The starting design is a nanobody that lies along the strands of a TusA family sulfurtransferase from Maribrevibacterium harenarium. Every structure and binding effect described here is predicted by computation rather than measured.

Target: MVMLQTELEYDLLVDAREDRCPMPLLKAKLALAKCQPGQIICLMATDEGSLQDVPRYLDMVSHRLLEQAMVEDCCYFLIEKGVA

Starting nanobody: QVQLVESGGGLVQAGGSLRLSCAASGFTYSTYRMGWYRQAPGKEREFVAAINVRGGHTYYADSVKGRFTISRDNAKNTVYLQMNSLKPEDTAVYYCAVREISISGPPRFTDYWGQGTQVTVSS

Structure prediction before any mutation:
């Protein structure tokens, strides 16, 4: 049996696993500022405050949260740069 | 090797119920989301339902909300789709989907798809 598989791509990795609030969100904002619309960053964060701040921020802007995965106390966000 | 085995499909009259199962095995890395998609003849594959492995949060397409329930058995690594109040419009091949993340290097996100199980709802 051959399993069909596909990969979710991203353009830039933002490693904020050793940062505390507000640094993970700030690093994500800076990375998104360097992106063209449609490009995707992967943010890695562990800080509990930042895990709430990232989705909250994305609700207020045009960027799109594509994925949020929690593995071994690290959250992995895939965020697509929007137009504004 | 990765395997996704769907079961529980079949023929049912409108208003009836079916329960789909998908048993997942063989993953090297962390699976973090499991779900179901469906594809009717001549149409594109569409999202039906998903559940997060951690926390158990569920997501549903508008067309199935209130009729379908997704659930998961952690011990068996198996996801279920309870389909109630079935309509002819629900007729499709239903595919199990699993998302895996590898963290042994830069994060890699991979979707795996089952072969599908036919659900046919007659009038």
């Amino acid at each position: 049996m051959v399993m069909l598989q596909t990969e979710l791509e991203y353009d830039l990795l933002v490693d904020a696993r050793e940062d505390r609030c507000p640094m993970p969100l700030l690093k994500a904002k800076l990375a998104l500022a360097k992106c063209q619309p449609g490009q995707i960053i992967c943010l890695m964060a562990t800080d509990e405050g930042s895990l709430q701040d990232v989705p909250r921020y994305l609700d207020m802007v045009s960027h799109r949260l594509l994925e949020q995965a929690m593995v071994e106390d690290c959250c992995y966000f895939l965020i697509e740069k929007g137009v504004a | 090797q990765v395997q996704l085995v769907e079961s529980g499909g079949g023929l049912v009259q409108a208003g009836g119920s079916l329960r789909l199962s998908c048993a997942a095995s063989g993953f090297t890395y962390s699976t973090y989301r499991m779900g179901w998609y469906r594809q009717a003849p001549g149409k594109e594959r569409e999202f039906v339902a998903a559940i997060n492995v951690r926390g158990g949060h569920t997501y549903y397409a508008d067309s199935v909300k209130g009729r379908f329930t997704i659930s998961r058995d952690n011990a068996k690594n198996t996801v279920y789709l309870q389909m109630n109040s079935l309509k002819p419009e629900d007729t499709a091949v239903y595919y199990c989907a699993v998302r895996e993340i590898s963290i042994s290097g830069p994060p890699r996100f991979t979707d795996y798809w089952g072969q599908g199980t036919q659900v046919t709802v007659s009038s």

Residues are numbered sequentially along each chain, not by an antibody scheme. The binder's CDR3 and adjoining framework run beside the target's N-terminal segment, with F109, D111 and W113 forming backbone hydrogen bonds to target L8, T6 and L4. Binder P107 and F109 cover a largely nonpolar patch around target C42 and Y76, while binder Y32, R33 and R99 gather at target E67. Each trial modifies the best design so far, called the reference.

## Trial 1: positions 32, 33, 111 and 112

With Y to H at position 32, R to H at 33, D to L at 111 and Y to F at 112 in place, the binder is predicted to underperform the reference. The original residues hold target E67 by a hydrogen bond and a salt bridge, and also contact T6 and Q5. The variant has no reliable pose, and no single substitution can be blamed.

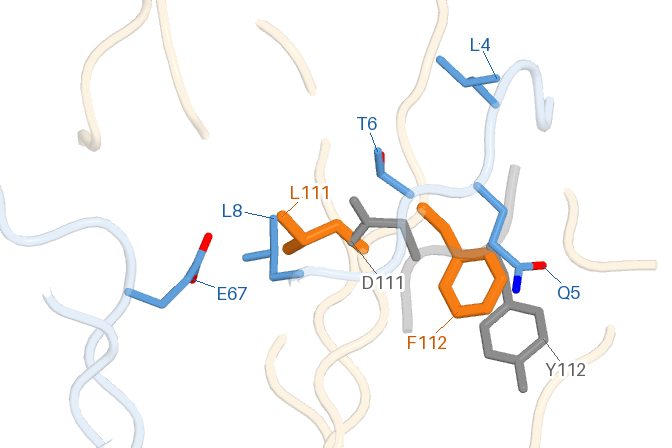
D to L at 111 and Y to F at 112 near target Q5, T6 and E67, with old side chains gray, new ones orange and target residues blue. Dashes in these pictures mark polar contacts in a single prediction; the description keeps to bonds found in a majority of the models.

## Trial 2: position 109

With F to L at position 109 installed, the binder is expected to prove far inferior. F109 rests against target L8, Y10, C42, Y76 and L78. The variant cannot be placed with confidence, but leucine is probably too small to span this patch.

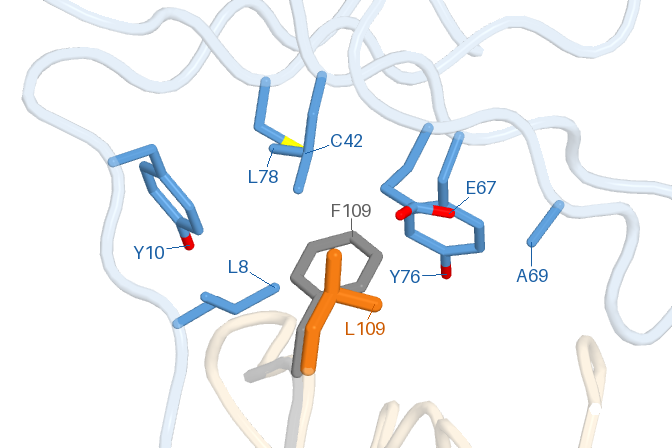
F to L at 109 among target L8, Y10, C42, Y76 and L78.

## Trial 3: position 108

R to Y at position 108 appears highly detrimental to predicted binding. R108 forms a salt bridge with target E7, which neutral tyrosine cannot reproduce. That loss is a plausible cause, although the variant's pose is uncertain.

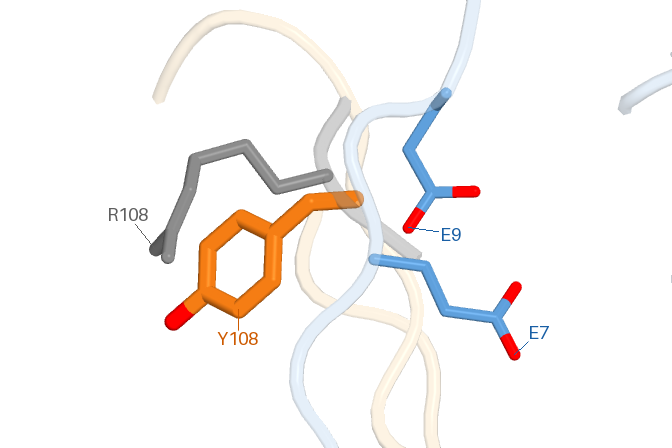
R to Y at 108 beside target E7 and E9.

## Trial 4: positions 32 and 101

Against the target, Y to L at position 32 with I to W at 101 makes for a much worse predicted binder. No dependable pose emerges. Leucine cannot keep the hydrogen bond from Y32 to target E67, and tryptophan may crowd target Y76, where I101 rests. Either could be responsible.

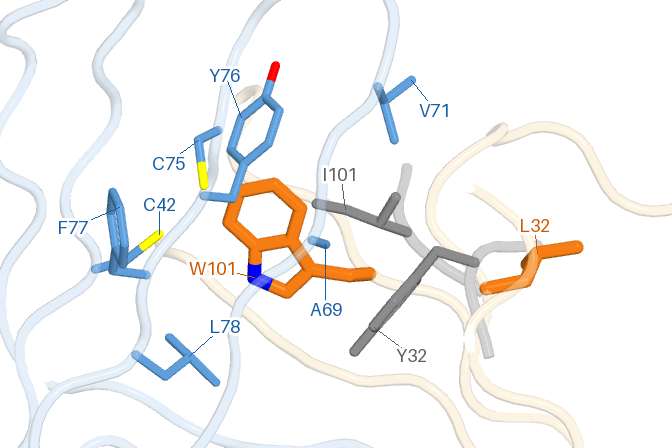
Y to L at 32 and I to W at 101, overlaid on the reference pose near target A69, V71 and Y76.

## Trial 5: positions 106 and 107

This trial evaluates P to L at position 106 and P to N at 107. The binder is predicted to bind far more weakly than the reference. P106 only grazes the target, but P107 lies against target L13, C42, M44 and Y76. With no settled pose, one can only infer that polar asparagine suits this surface poorly, or that losing both prolines loosens the loop.

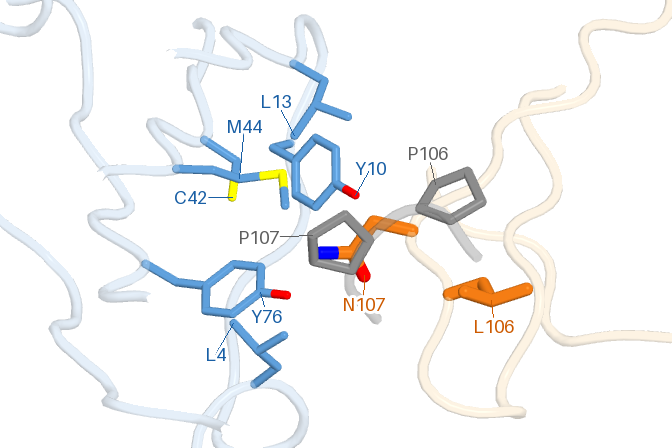
P to L at 106 and P to N at 107 near target Y10, L13, M44 and Y76.

## Trial 6: position 112

The variant with Y to T at position 112 should, by prediction, bind less tightly than the reference. Y112 leans on target Q5. Threonine offers less surface and may lose that contact, though its placement is unresolved.

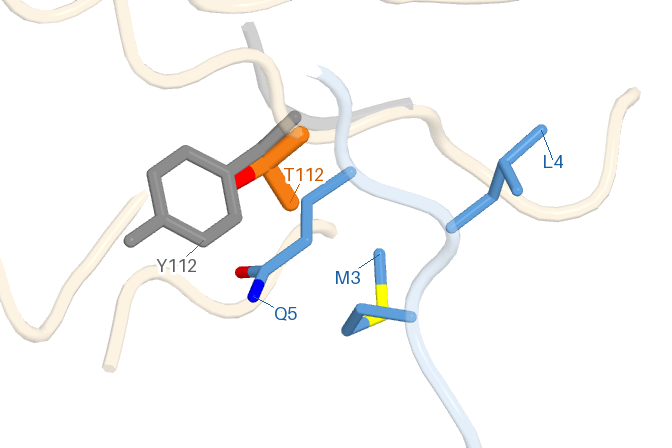
Y to T at 112, overlaid on the reference pose beside target M3, L4 and Q5.

## Trial 7: positions 99, 101, 106 and 107

With R to H at position 99, I to V at 101, P to L at 106 and P to M at 107 in place, the modelled binder falls far short of the reference. Its pose is uncertain. Mostly neutral histidine is a poor replacement in the salt bridge to target E67, valine offers less to target Y76, and both prolines are gone again. These effects cannot be separated.

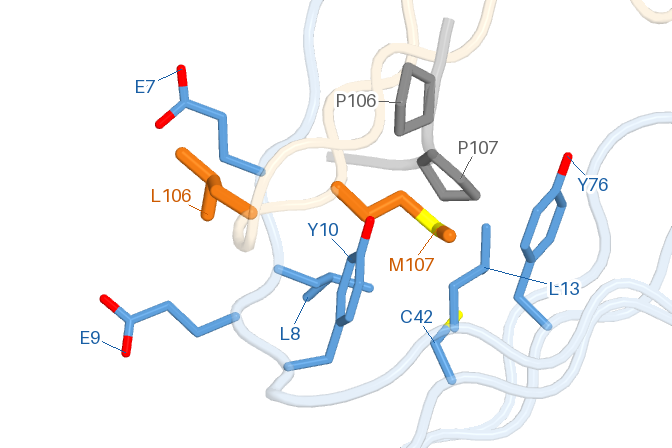
P to L at 106 and P to M at 107 near target Y10, L13, C42 and Y76.

## Trial 8: position 111

With D to L at position 111 installed, the binder is expected to prove far superior, and it becomes the reference. The backbone hydrogen bond to target T6 persists, while binder R33 loses its salt bridge to target E67 and Y32 its packing there. These contacts do not explain the gain. Plausibly, leucine is more comfortable than a negative charge near target L8 and E67. The setback in trial 1 thus seems to arise from the accompanying substitutions.

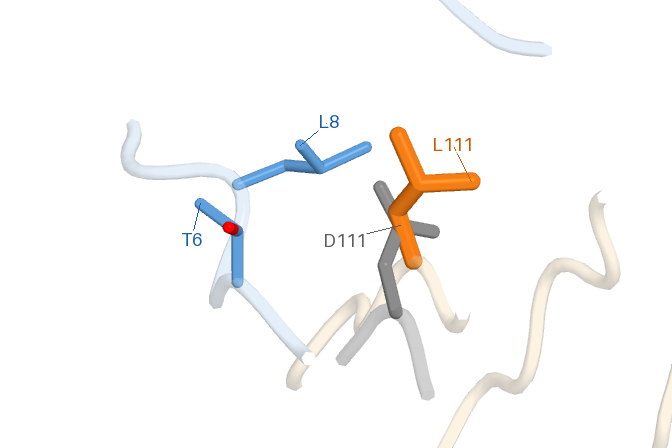
D to L at 111 beside target T6 and L8.

## Trial 9: positions 30 and 99

S to T at position 30 with R to K at 99 appears beneficial to predicted binding, and both are carried forward. T30 still touches target V71, and K99 keeps the salt bridge to target E67. Elsewhere, binder R54 trades its salt bridge with target D73 for a hydrogen bond to the E72 backbone, and Y32 leaves target Q68. Both substitutions conserve the chemistry, and neither can be credited alone.

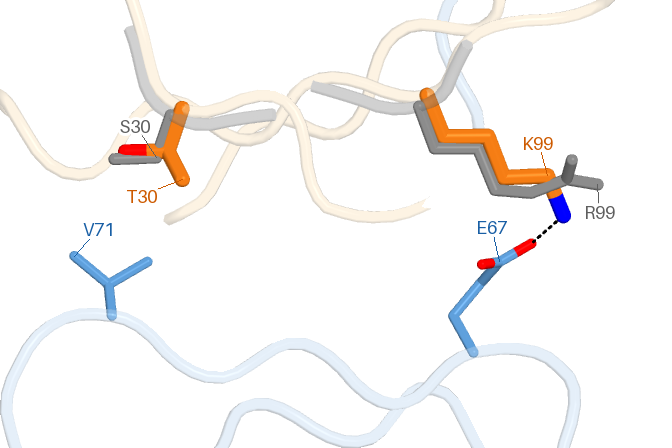
S to T at 30 and R to K at 99 with target V71 and E67.

## Trial 10: positions 30, 32, 103 and 112

Against the target, combining T to A at position 30, Y to R at 32, I to L at 103 and Y to F at 112 makes for a much worse predicted binder. The original residues contact target V71, E67, A69, Y76, V2 and Q5. So many sites change that, without a trustworthy pose, the cause stays open.

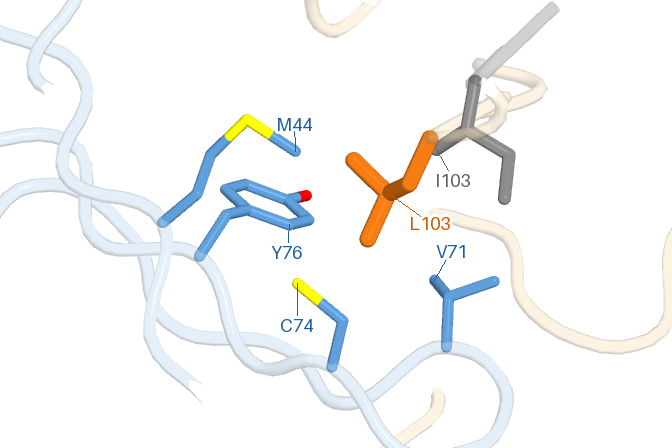
I to L at 103 near target M44, V71 and Y76.

## Trial 11: position 109

This trial evaluates F to L at position 109 in the current reference. The binder is predicted to bind far more weakly. L109 keeps the backbone hydrogen bond to target L8 and still touches L8 and L78, but no longer reaches Y10, C42, E67 or Y76. This supports the inference that the patch needs the breadth of a ring.

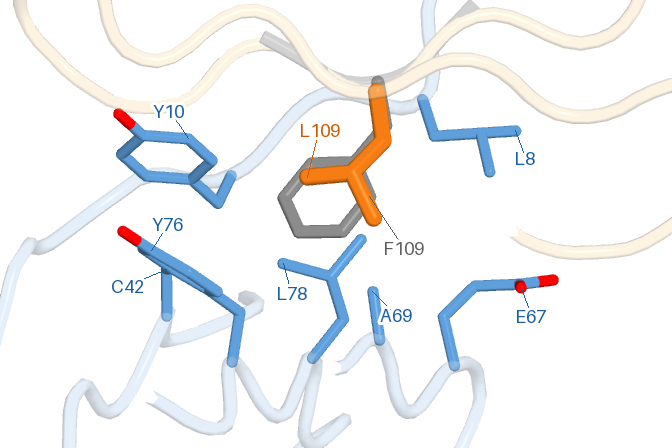
F to L at 109 with target L8, Y10, C42, E67, Y76 and L78.

## Trial 12: position 109

The variant with F to Y at position 109 should, by prediction, bind much less tightly than the reference. No clear pose results. The ring remains, so the added hydroxyl probably lacks room or a partner among target L8, Y10, Y76 and L78. Aromatic character alone seems insufficient.

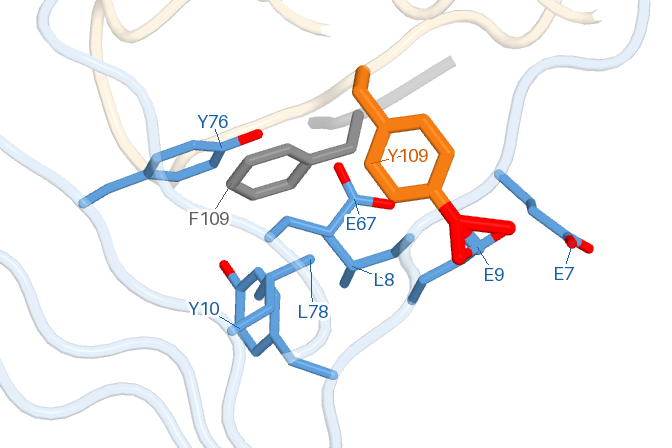
F to Y at 109 near target L8, Y10, Y76 and L78.

## Trial 13: positions 32, 99, 103 and 111

With Y to F at position 32, K to R at 99, I to L at 103 and L to D at 111 in place, the binder is predicted to underperform the reference by a wide margin. The set removes the tyrosine hydroxyl available to target E67 and reverses two retained substitutions, including that of trial 8. The pose is unreliable, and the blame cannot be divided.

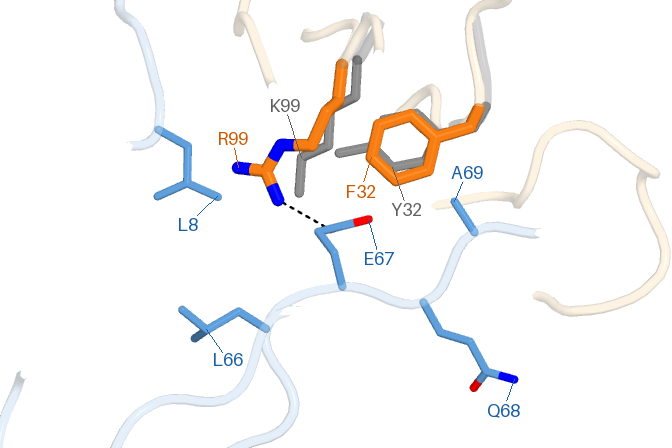
Y to F at 32 and K to R at 99 near target L8, E67 and A69.

## Trial 14: positions 31, 33, 54 and 103

With T to V at position 31, R to S at 33, R to L at 54 and I to T at 103 installed, the binder is expected to prove superior, and it becomes the reference. Positions 31 and 33 have no lasting target contact before or after. L54 stays on target M70 but gives up the hydrogen bond to E72, while T103 still meets target V71 and Y76. Binder K99 gains contact with target L8. These modest shifts do not single out a cause.

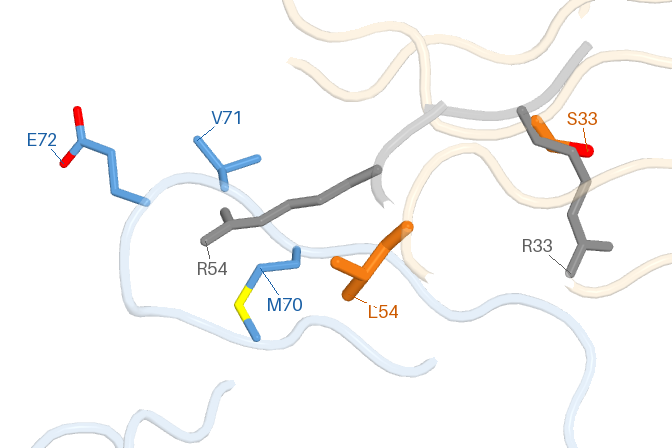
R to L at 54 and R to S at 33, with target M70, V71 and E72.

## Trial 15: position 54

L to D at position 54 appears inconsequential for predicted binding, so leucine stays. Both side chains touch target M70. Tolerance of such different chemistry suggests a peripheral, partly exposed contact.

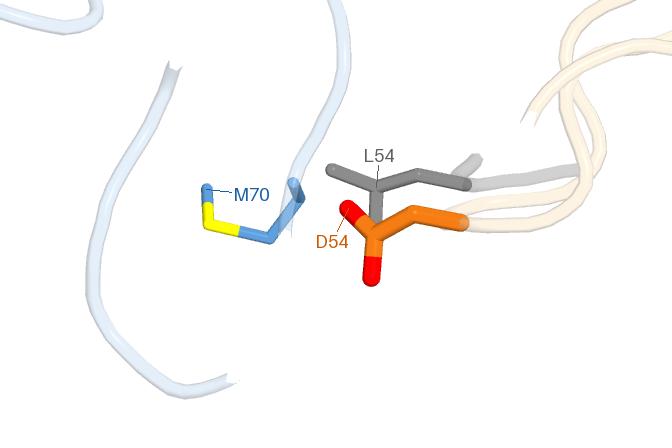
L to D at 54 beside target M70.

## Trial 16: position 107

Against the target, P to R at position 107 makes for a much worse predicted binder. R107 keeps the backbone hydrogen bond to target Y10 and packs against Y10, C42 and Y76, but loses L13 and M44 and brings its positive charge near target R17. Binder K99 and F109 also lose their packing against target L8. Compact, nonpolar proline seems the better fit, consistent with trials 5 and 7.

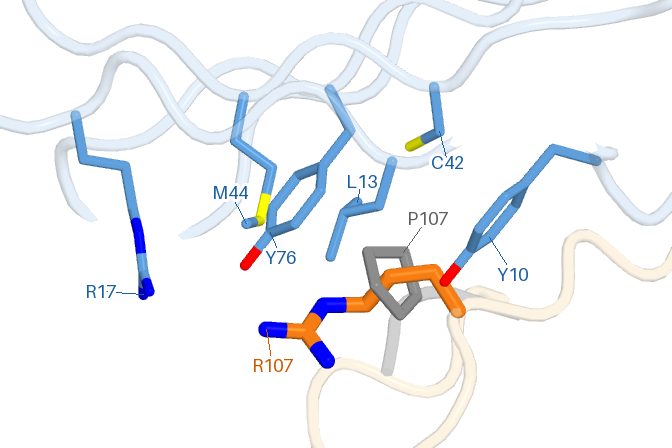
P to R at 107 near target Y10, L13, R17, M44 and Y76.

## Trial 17: position 99

This trial evaluates K to L at position 99. The binder is predicted to bind far more weakly than the reference. L99 still touches target E67 but loses the salt bridge and the contact with target L8. Binder Y32 also releases E67, and a new hydrogen bond to it from binder Y37 evidently does not compensate. E67 seems to need a positive partner here.

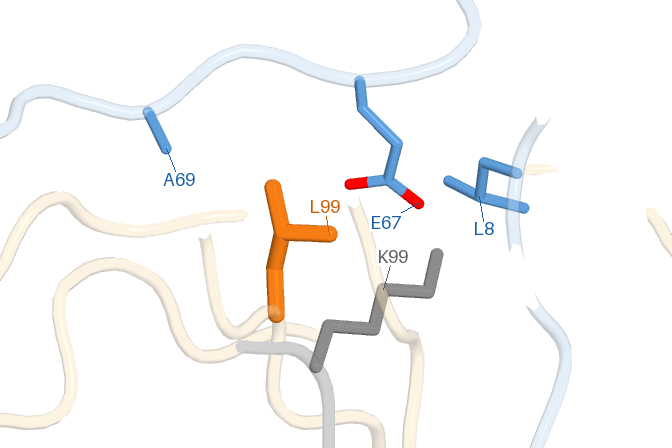
K to L at 99 with target L8, E67 and A69.

## Trial 18: position 111

The variant with L to D at position 111 should, by prediction, bind less tightly than the reference. The backbone hydrogen bond to target T6 survives, but D111 loses leucine's contact with target L8 and sits near the like-charged target E67. Both changes support the explanation offered in trial 8.

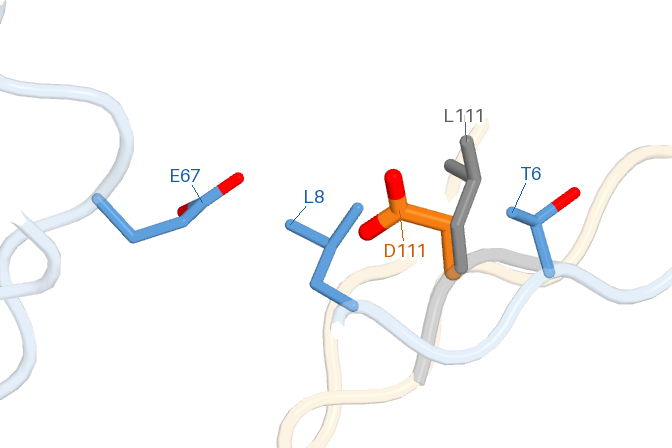
L to D at 111 with target T6, L8 and E67.

## What the target favors

The best design comes from trial 14 and is predicted to bind far better than the start, with a confidently modelled interface. It carries T30, V31, S33, L54, K99, T103 and L111.

Final nanobody: QVQLVESGGGLVQAGGSLRLSCAASGFTYTVYSMGWYRQAPGKEREFVAAINVLGGHTYYADSVKGRFTISRDNAKNTVYLQMNSLKPEDTAVYYCAVKEISTSGPPRFTLYWGQGTQVTVSS

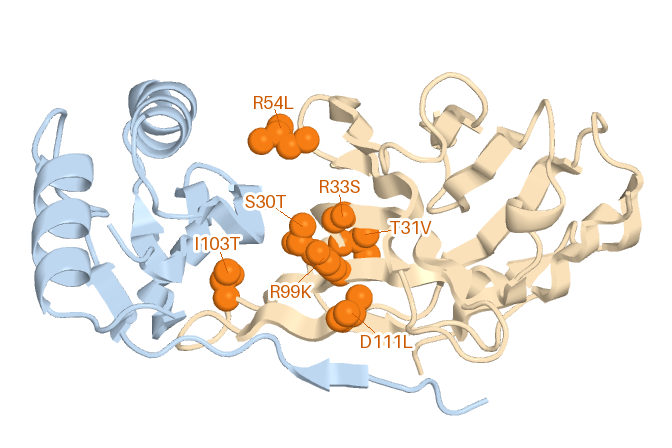
The final complex, with the target pale blue, the binder pale orange and side chains that differ from the start as orange spheres.

The predictions favor a binder that pairs its backbone with target L4, T6 and L8 and covers the nonpolar patch around target C42 and Y76. That patch prefers phenylalanine at binder position 109, where leucine and tyrosine both fare badly, and proline at 107, where arginine approaches target R17.

Target E7 favors arginine at binder position 108, and target E67 a positive side chain at 99 with leucine, rather than aspartate, nearby at 111. Tyrosine is preferred to threonine at 112. Binder Y32 also seems worth keeping, although it is never changed alone, whereas position 54 is permissive. The changes to avoid are those that disturb the fit at 107 and 109, remove the positive charge at 99 or 108, or put a negative charge beside target E67.